The target is a transporter from Meiothermus, or possibly one domain of it.

Target sequence: MRDTTVYLTVQNPLGRDLRLVGASSPVAEMVMLMEDYRETRSGQTIQGMREVKSFLLPKNGQLVLRPGGKHLMLMGLKRPLKEGERLPIRLIFEGKQEAALELKVERR

Starting nanobody, numbered sequentially along its chain: QVQLQESGGGLVQAGESLRLSCAASGGISSFDVMGWFRQAPGKEREFVASILSSGRINYAMDFVKGRFTISRDNSKNTLYLQMNSLKPEDTAVYYCAAILVLFYNGINIVTLYWGQGTQVTVSS

All structures and outcomes here are computed predictions, not measurements.

## Variant 1

Does replacing F with Y at position 103 make this binder stickier to the target?

Prediction: No, less sticky. In the starting design, F103 in the binder's CDR3 loop rests against target K104. Tyrosine adds only a hydroxyl, yet the variant has no reliable modelled pose, so contacts cannot explain the loss. The starting design remains the current lead.

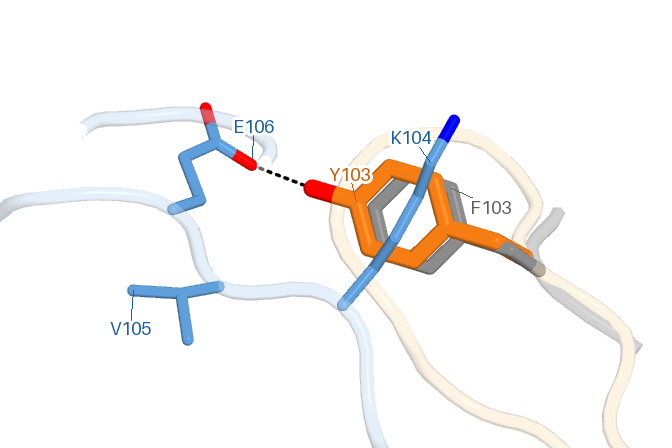
F to Y at position 103 near target K104, V105 and E106, with the old side chain gray, the new one orange and target residues blue. Throughout, dashed lines are the polar contacts of just the one model drawn; the text goes by what most predictions agree on, which may be fewer bonds.

## Variant 2

What's the verdict on R to S at position 56, F to E at 103, L to I at 112 and Y to W at 113?

Prediction: Unfavourable, with weaker binding, so the current lead stands. Binder R56 and Y113 only graze the target beforehand, whereas F103 meets target K104, and L112 lies against target V10 and shares a backbone hydrogen bond with target Q11. Disturbing those firmer contacts may be the cost, but the variant cannot be placed with confidence.

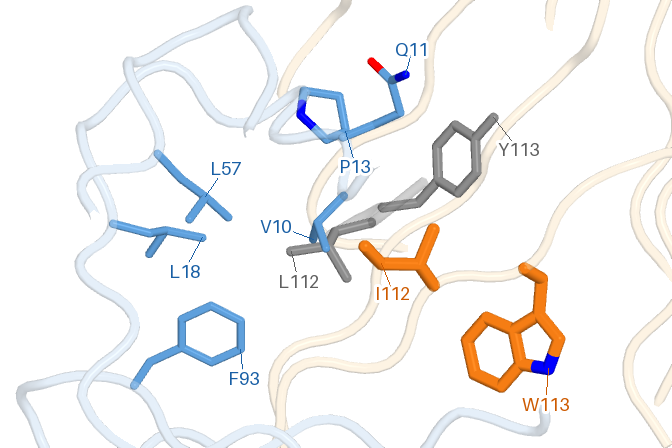
L to I at position 112 and Y to W at 113, near target V10, Q11 and P13.

## Variant 3

With F to Y at position 103 and Y to G at 113, is the binder likely to gain or lose affinity?

Prediction: Likely to lose affinity. The replaced rings lean on target K104 and brush target P13, respectively, and the new pose is uncertain. Since Y103 alone already fares worse, the glycine's effect is unclear. Neither replacement is kept.

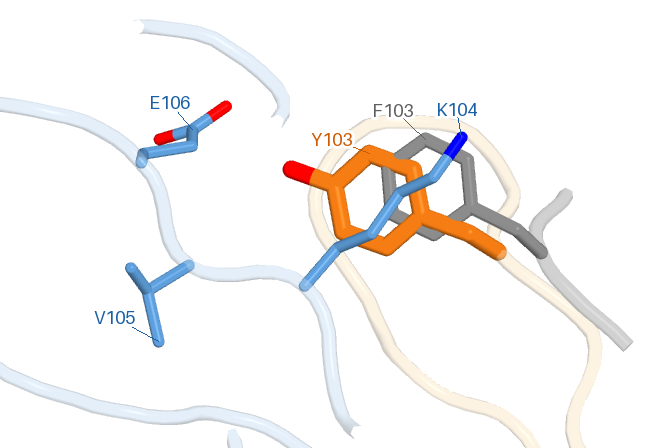
F to Y at position 103, beside target K104, V105 and E106.

## Variant 4

Does L to F at position 52 make the binder stickier?

Prediction: Yes, stickier. In CDR2, L52 sits against target E102, while F52 reaches both L101 and E102 on that target strand. The larger, flat ring probably covers more nonpolar surface. Elsewhere, binder I99 gains contact with target L101, and binder F103 with target E106. This variant becomes the current lead.

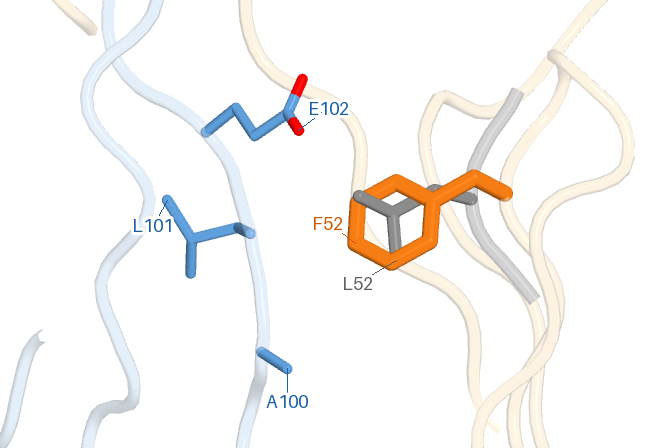
L to F at position 52, with target A100, L101 and E102.

## Variant 5

What's the verdict on V to T at position 33 with S to N at 50?

Prediction: Favourable, as binding improves. V33 in CDR1 only skims target A100 and L101. Threonine has a similar shape but carries a hydroxyl, and it hydrogen bonds to the backbone of target A100. In CDR2, S50 has no lasting contact, and N50 just reaches that same alanine. The framework's E44 also shifts from target G95 to K96, and binder F52 settles against target A100.

The new hydrogen bond is a plausible source of the gain, though neither replacement is tested alone. Both carry forward.

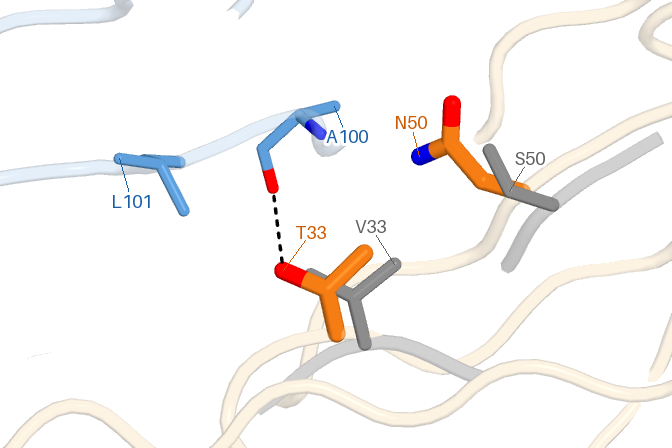
V to T at position 33 and S to N at 50, with target A100 and L101.

## Variant 6

Is a variant with I to Y at position 99 and G to K at 106 likely to gain or lose affinity?

Prediction: Likely to gain affinity. In CDR3, Y99 keeps isoleucine's contacts with target A99 and L101 and adds a hydrogen bond to the backbone of target E98. Binder K106 lies against target E106, which glycine hardly reaches. A ring tipped with a hydroxyl seems suited to this strand, and a positive side chain near glutamate may also help. Both replacements join the current lead.

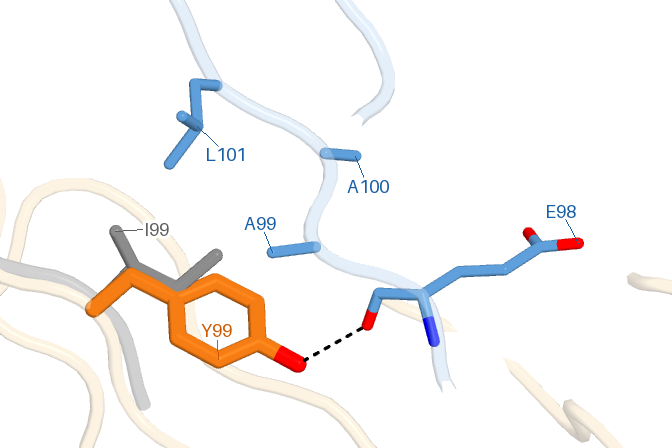
I to Y at position 99, along target E98, A99, A100 and L101.

## Variant 7

Do D to S at position 32 and F to Y at 103 make the binder stickier?

Prediction: No, about equally sticky. D32 in CDR1 forms a salt bridge with target R86, which serine gives up. Binder Y103 keeps the contact with target K104 but loses E106. These losses do not explain the level outcome, though the contacts may simply be worth little. The current lead is unchanged.

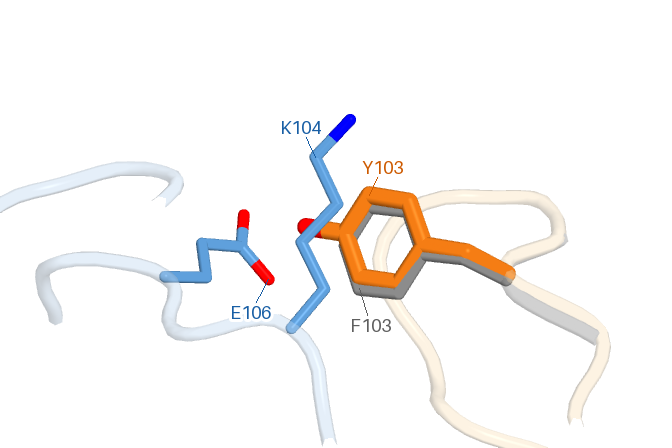
F to Y at position 103, with target K104 and E106.

## Variant 8

What's the verdict on R to Y at position 56 with I to K at 109?

Prediction: Unfavourable, with much weaker binding. In the current lead, R56 in CDR2 forms a salt bridge with target E102, whereas tyrosine finds no stable partner. Binder K109 still touches target Q11, as isoleucine does.

The lost charge pair may matter, and lysine may support an extended backbone less well than branched isoleucine. New contacts elsewhere, including a salt bridge from binder K106 to target E106, do not compensate. Both replacements are dropped.

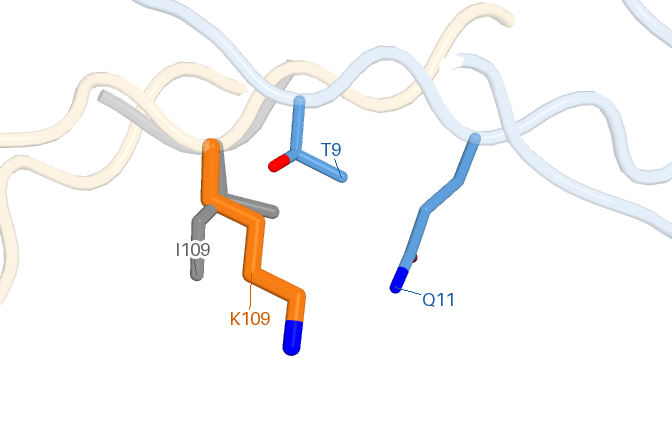
I to K at position 109, near target T9 and Q11.

## Variant 9

Is affinity likely to rise or fall with Y to I at position 99 and Y to G at 113?

Prediction: Likely to fall sharply. Binder I99 loses the hydrogen bond to target E98 and only grazes target A99, A100 and L101. Binder G113 gives up tyrosine's contact with target P13 and may loosen the loop. Either loss could contribute, and the current lead keeps both tyrosines.

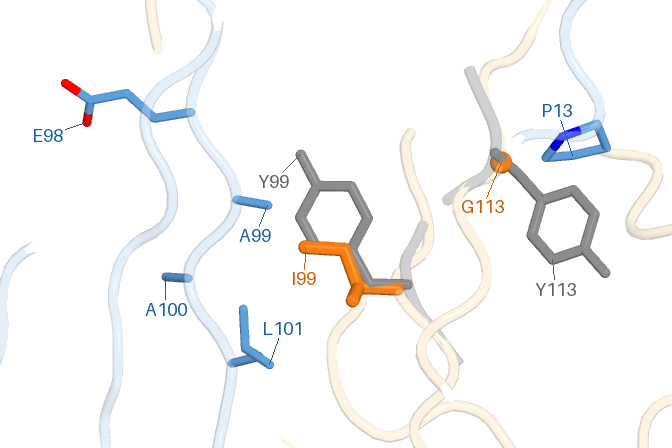
Y to I at position 99 and Y to G at 113, with target P13 and E98 through L101.

## Variant 10

Do V to R at position 101, N to I at 108, V to H at 110 and T to H at 111 make the binder stickier?

Prediction: No, far less sticky. Binder V101 makes only glancing contacts, but N108 and V110 pair backbone to backbone with target T9 and Q11, like a neighbouring strand in a sheet. Binder N108 also hydrogen bonds to the backbone of target K104, and binder T111 to target Q11.

Isoleucine lacks asparagine's polar group, and two histidines may crowd the pairing, although there is no dependable pose to confirm this. The current lead stays.

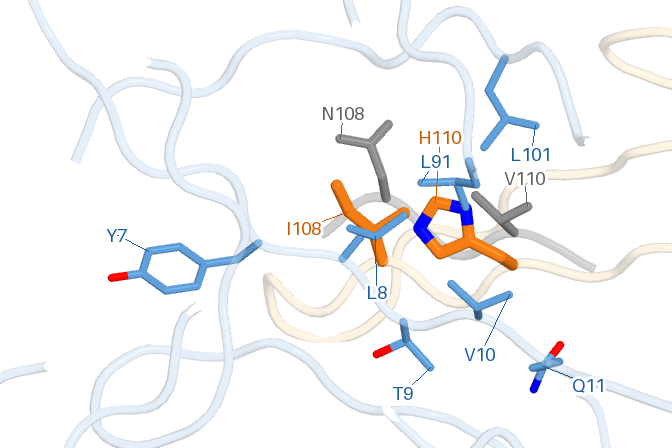
V to H at position 110 and N to I at 108, overlaid on the earlier design's pose near target T9, V10, Q11 and L101.

## Variant 11

What's the verdict on N to D at position 58, F to Y at 103, Y to D at 104 and Y to N at 113?

Prediction: Favourable, with stronger binding. Binder positions 58 and 104 have no lasting target contact before or after. Binder Y103 holds target K104 but loses E106, binder N113 has a lighter touch on target P13, and binder F52 leaves target L101.

The contacts do not explain the gain. Added negative charge might act at a distance, but no single replacement can take the credit. All four enter the current lead.

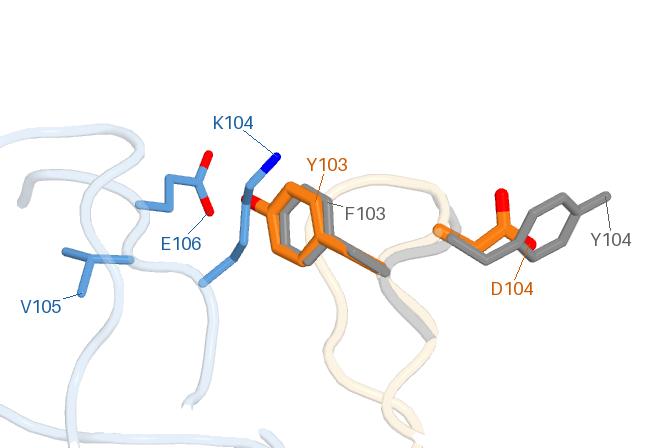
F to Y at position 103 and Y to D at 104, near target K104, V105 and E106.

## Variant 12

With S to K at position 54, R to K at 56, Y to E at 103 and L to V at 112, is the binder likely to gain or lose affinity?

Prediction: Likely to lose a great deal. In the current lead, S54 hydrogen bonds to target E102, which binder R56 now only brushes. Binder Y103 meets target K104, and binder L112 nestles against target V10 and F93. Lysine may be too long for serine's place, and valine too short for leucine's, but the variant's pose is too uncertain to tell. Nothing carries forward.

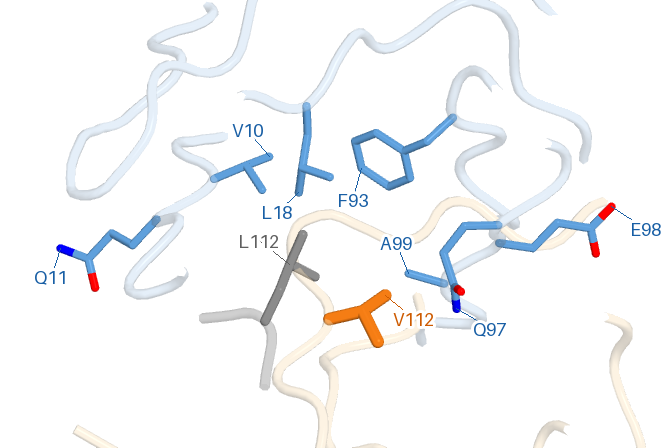
L to V at position 112, overlaid on the earlier design's pose near target V10, Q11 and F93.

## Variant 13

Do Y to F at position 99 and I to L at 109 make the binder stickier?

Prediction: No, less sticky. Binder F99 still covers target A99 and L101, but without a hydroxyl it loses the bond to the backbone of target E98. Binder L109 keeps target Q11 and adds T9, while its neighbour T111 no longer rests against that glutamine.

Binder F52 and V110 each gain a nonpolar contact, so extra packing apparently cannot offset the missing bond or the shift at T111. The current lead is retained.

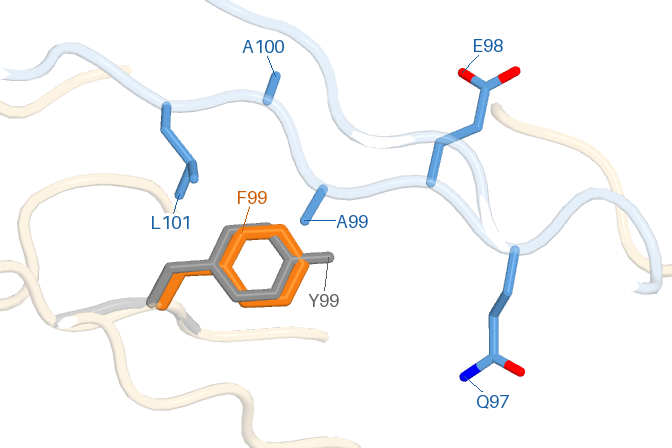
Y to F at position 99, along target Q97 through L101.

## Variant 14

What's the verdict on Y to F at position 103 with T to S at 111?

Prediction: Strongly unfavourable, with much weaker binding. Binder F103 keeps target K104 and regains E106. Binder T111 hydrogen bonds to target Q11 and fits against both Q11 and P13, whereas serine scarcely reaches Q11. Threonine's methyl group may both fill space and orient the hydroxyl, although the paired replacement leaves that an inference. Neither is adopted.

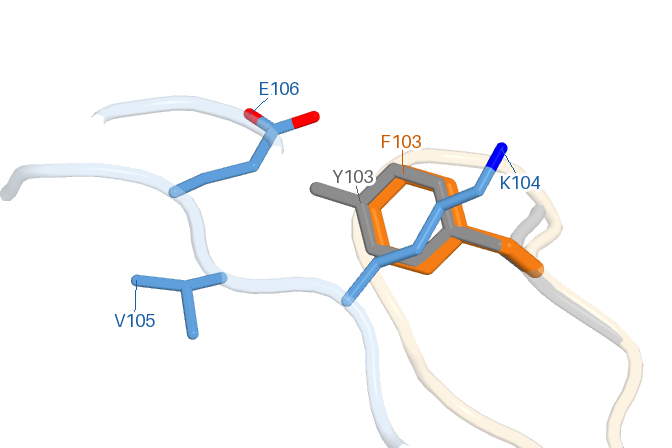
Y to F at position 103, beside target K104, V105 and E106.

## Variant 15

Is affinity likely to rise or fall with S to R at position 54, R to K at 56, I to Y at 109 and L to F at 112?

Prediction: Likely to fall steeply. Binder R54 loses serine's hydrogen bond to target E102, and binder K56 only skims target P88. In CDR3, Y109 meets target T9 instead of Q11. Binder F112 keeps target V10 but loses F93 and the backbone bond with Q11.

Binder T111 and W114 also lose packing, despite gains at binder V101 and I107, suggesting that the larger rings displace this stretch. The current lead holds.

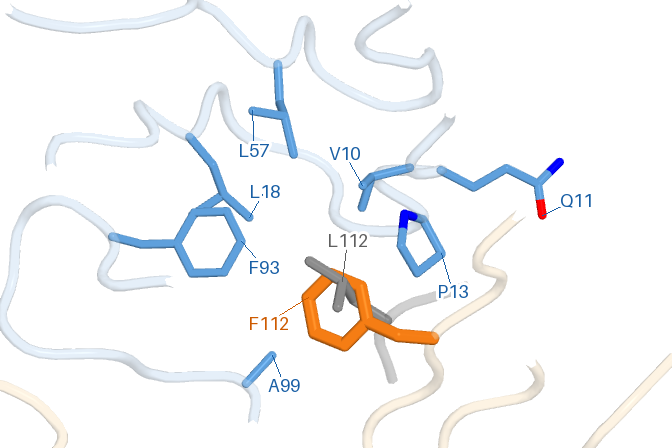
L to F at position 112, among target V10, Q11, L18 and F93.

## Variant 16

Do T to V at position 33 and Y to I at 99 make the binder stickier?

Prediction: No, less sticky. Binder I99 still contacts target A99 and L101, and binder V33 lightly touches target A100, but the hydrogen bonds to the target backbone at E98 and A100 are both gone. This supports the idea that the strand favours polar partners as well as packing. The current lead keeps T33 and Y99.

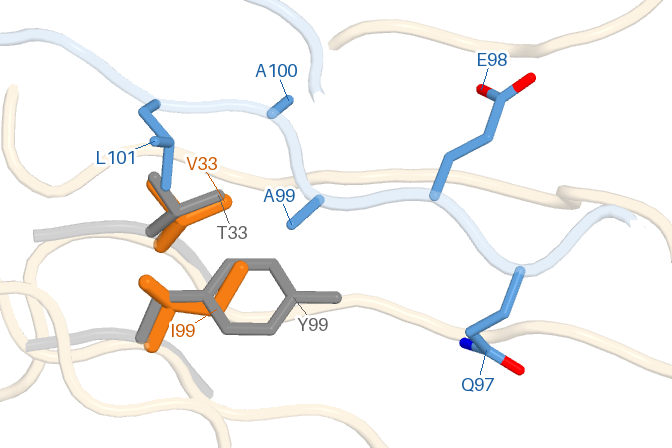
Y to I at position 99 and T to V at 33, along target Q97 through L101.

## What does this target want from a binder?

Variant 11 is the best design overall, with a confidently modelled interface and much better predicted binding than the start. It carries T33, N50, F52, D58, Y99, Y103, D104, K106 and N113.

Final sequence: QVQLQESGGGLVQAGESLRLSCAASGGISSFDTMGWFRQAPGKEREFVANIFSSGRIDYAMDFVKGRFTISRDNSKNTLYLQMNSLKPEDTAVYYCAAYLVLYDNKINIVTLNWGQGTQVTVSS

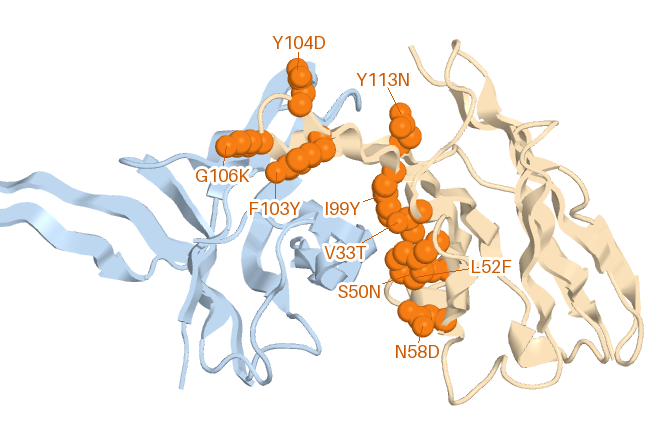
The final complex, with the target pale blue, the binder pale orange and side chains that differ from the start as orange spheres.

The predictions favour a CDR3 stretch, binder positions 108 to 112, that pairs its backbone with target T9 and Q11. Its preferred side chains are polar N108, branched nonpolar I109 and V110, T111 with both hydroxyl and methyl, and L112 against target V10 and F93. Nearby, the framework's W114 covers target L14, L18 and Q97, though it is never varied.

Along the target strand from E98 to E102, the predictions favour an aromatic ring at binder position 52 and hydroxyl groups at 33, 54 and 99. Only F52 has its benefit isolated. Binder Y103 and K106 extend the interface to target K104 and E106, but Y103 seems to depend on context, faring worse alone in the starting design yet appearing in the best one.

Variants that add bulk within binder positions 108 to 112, trim T111 or L112, remove the hydroxyl at 99, put a long basic residue at 54 or replace R56 all have weaker predicted binding. These are the changes to avoid, bearing in mind that each is tested only alongside other replacements.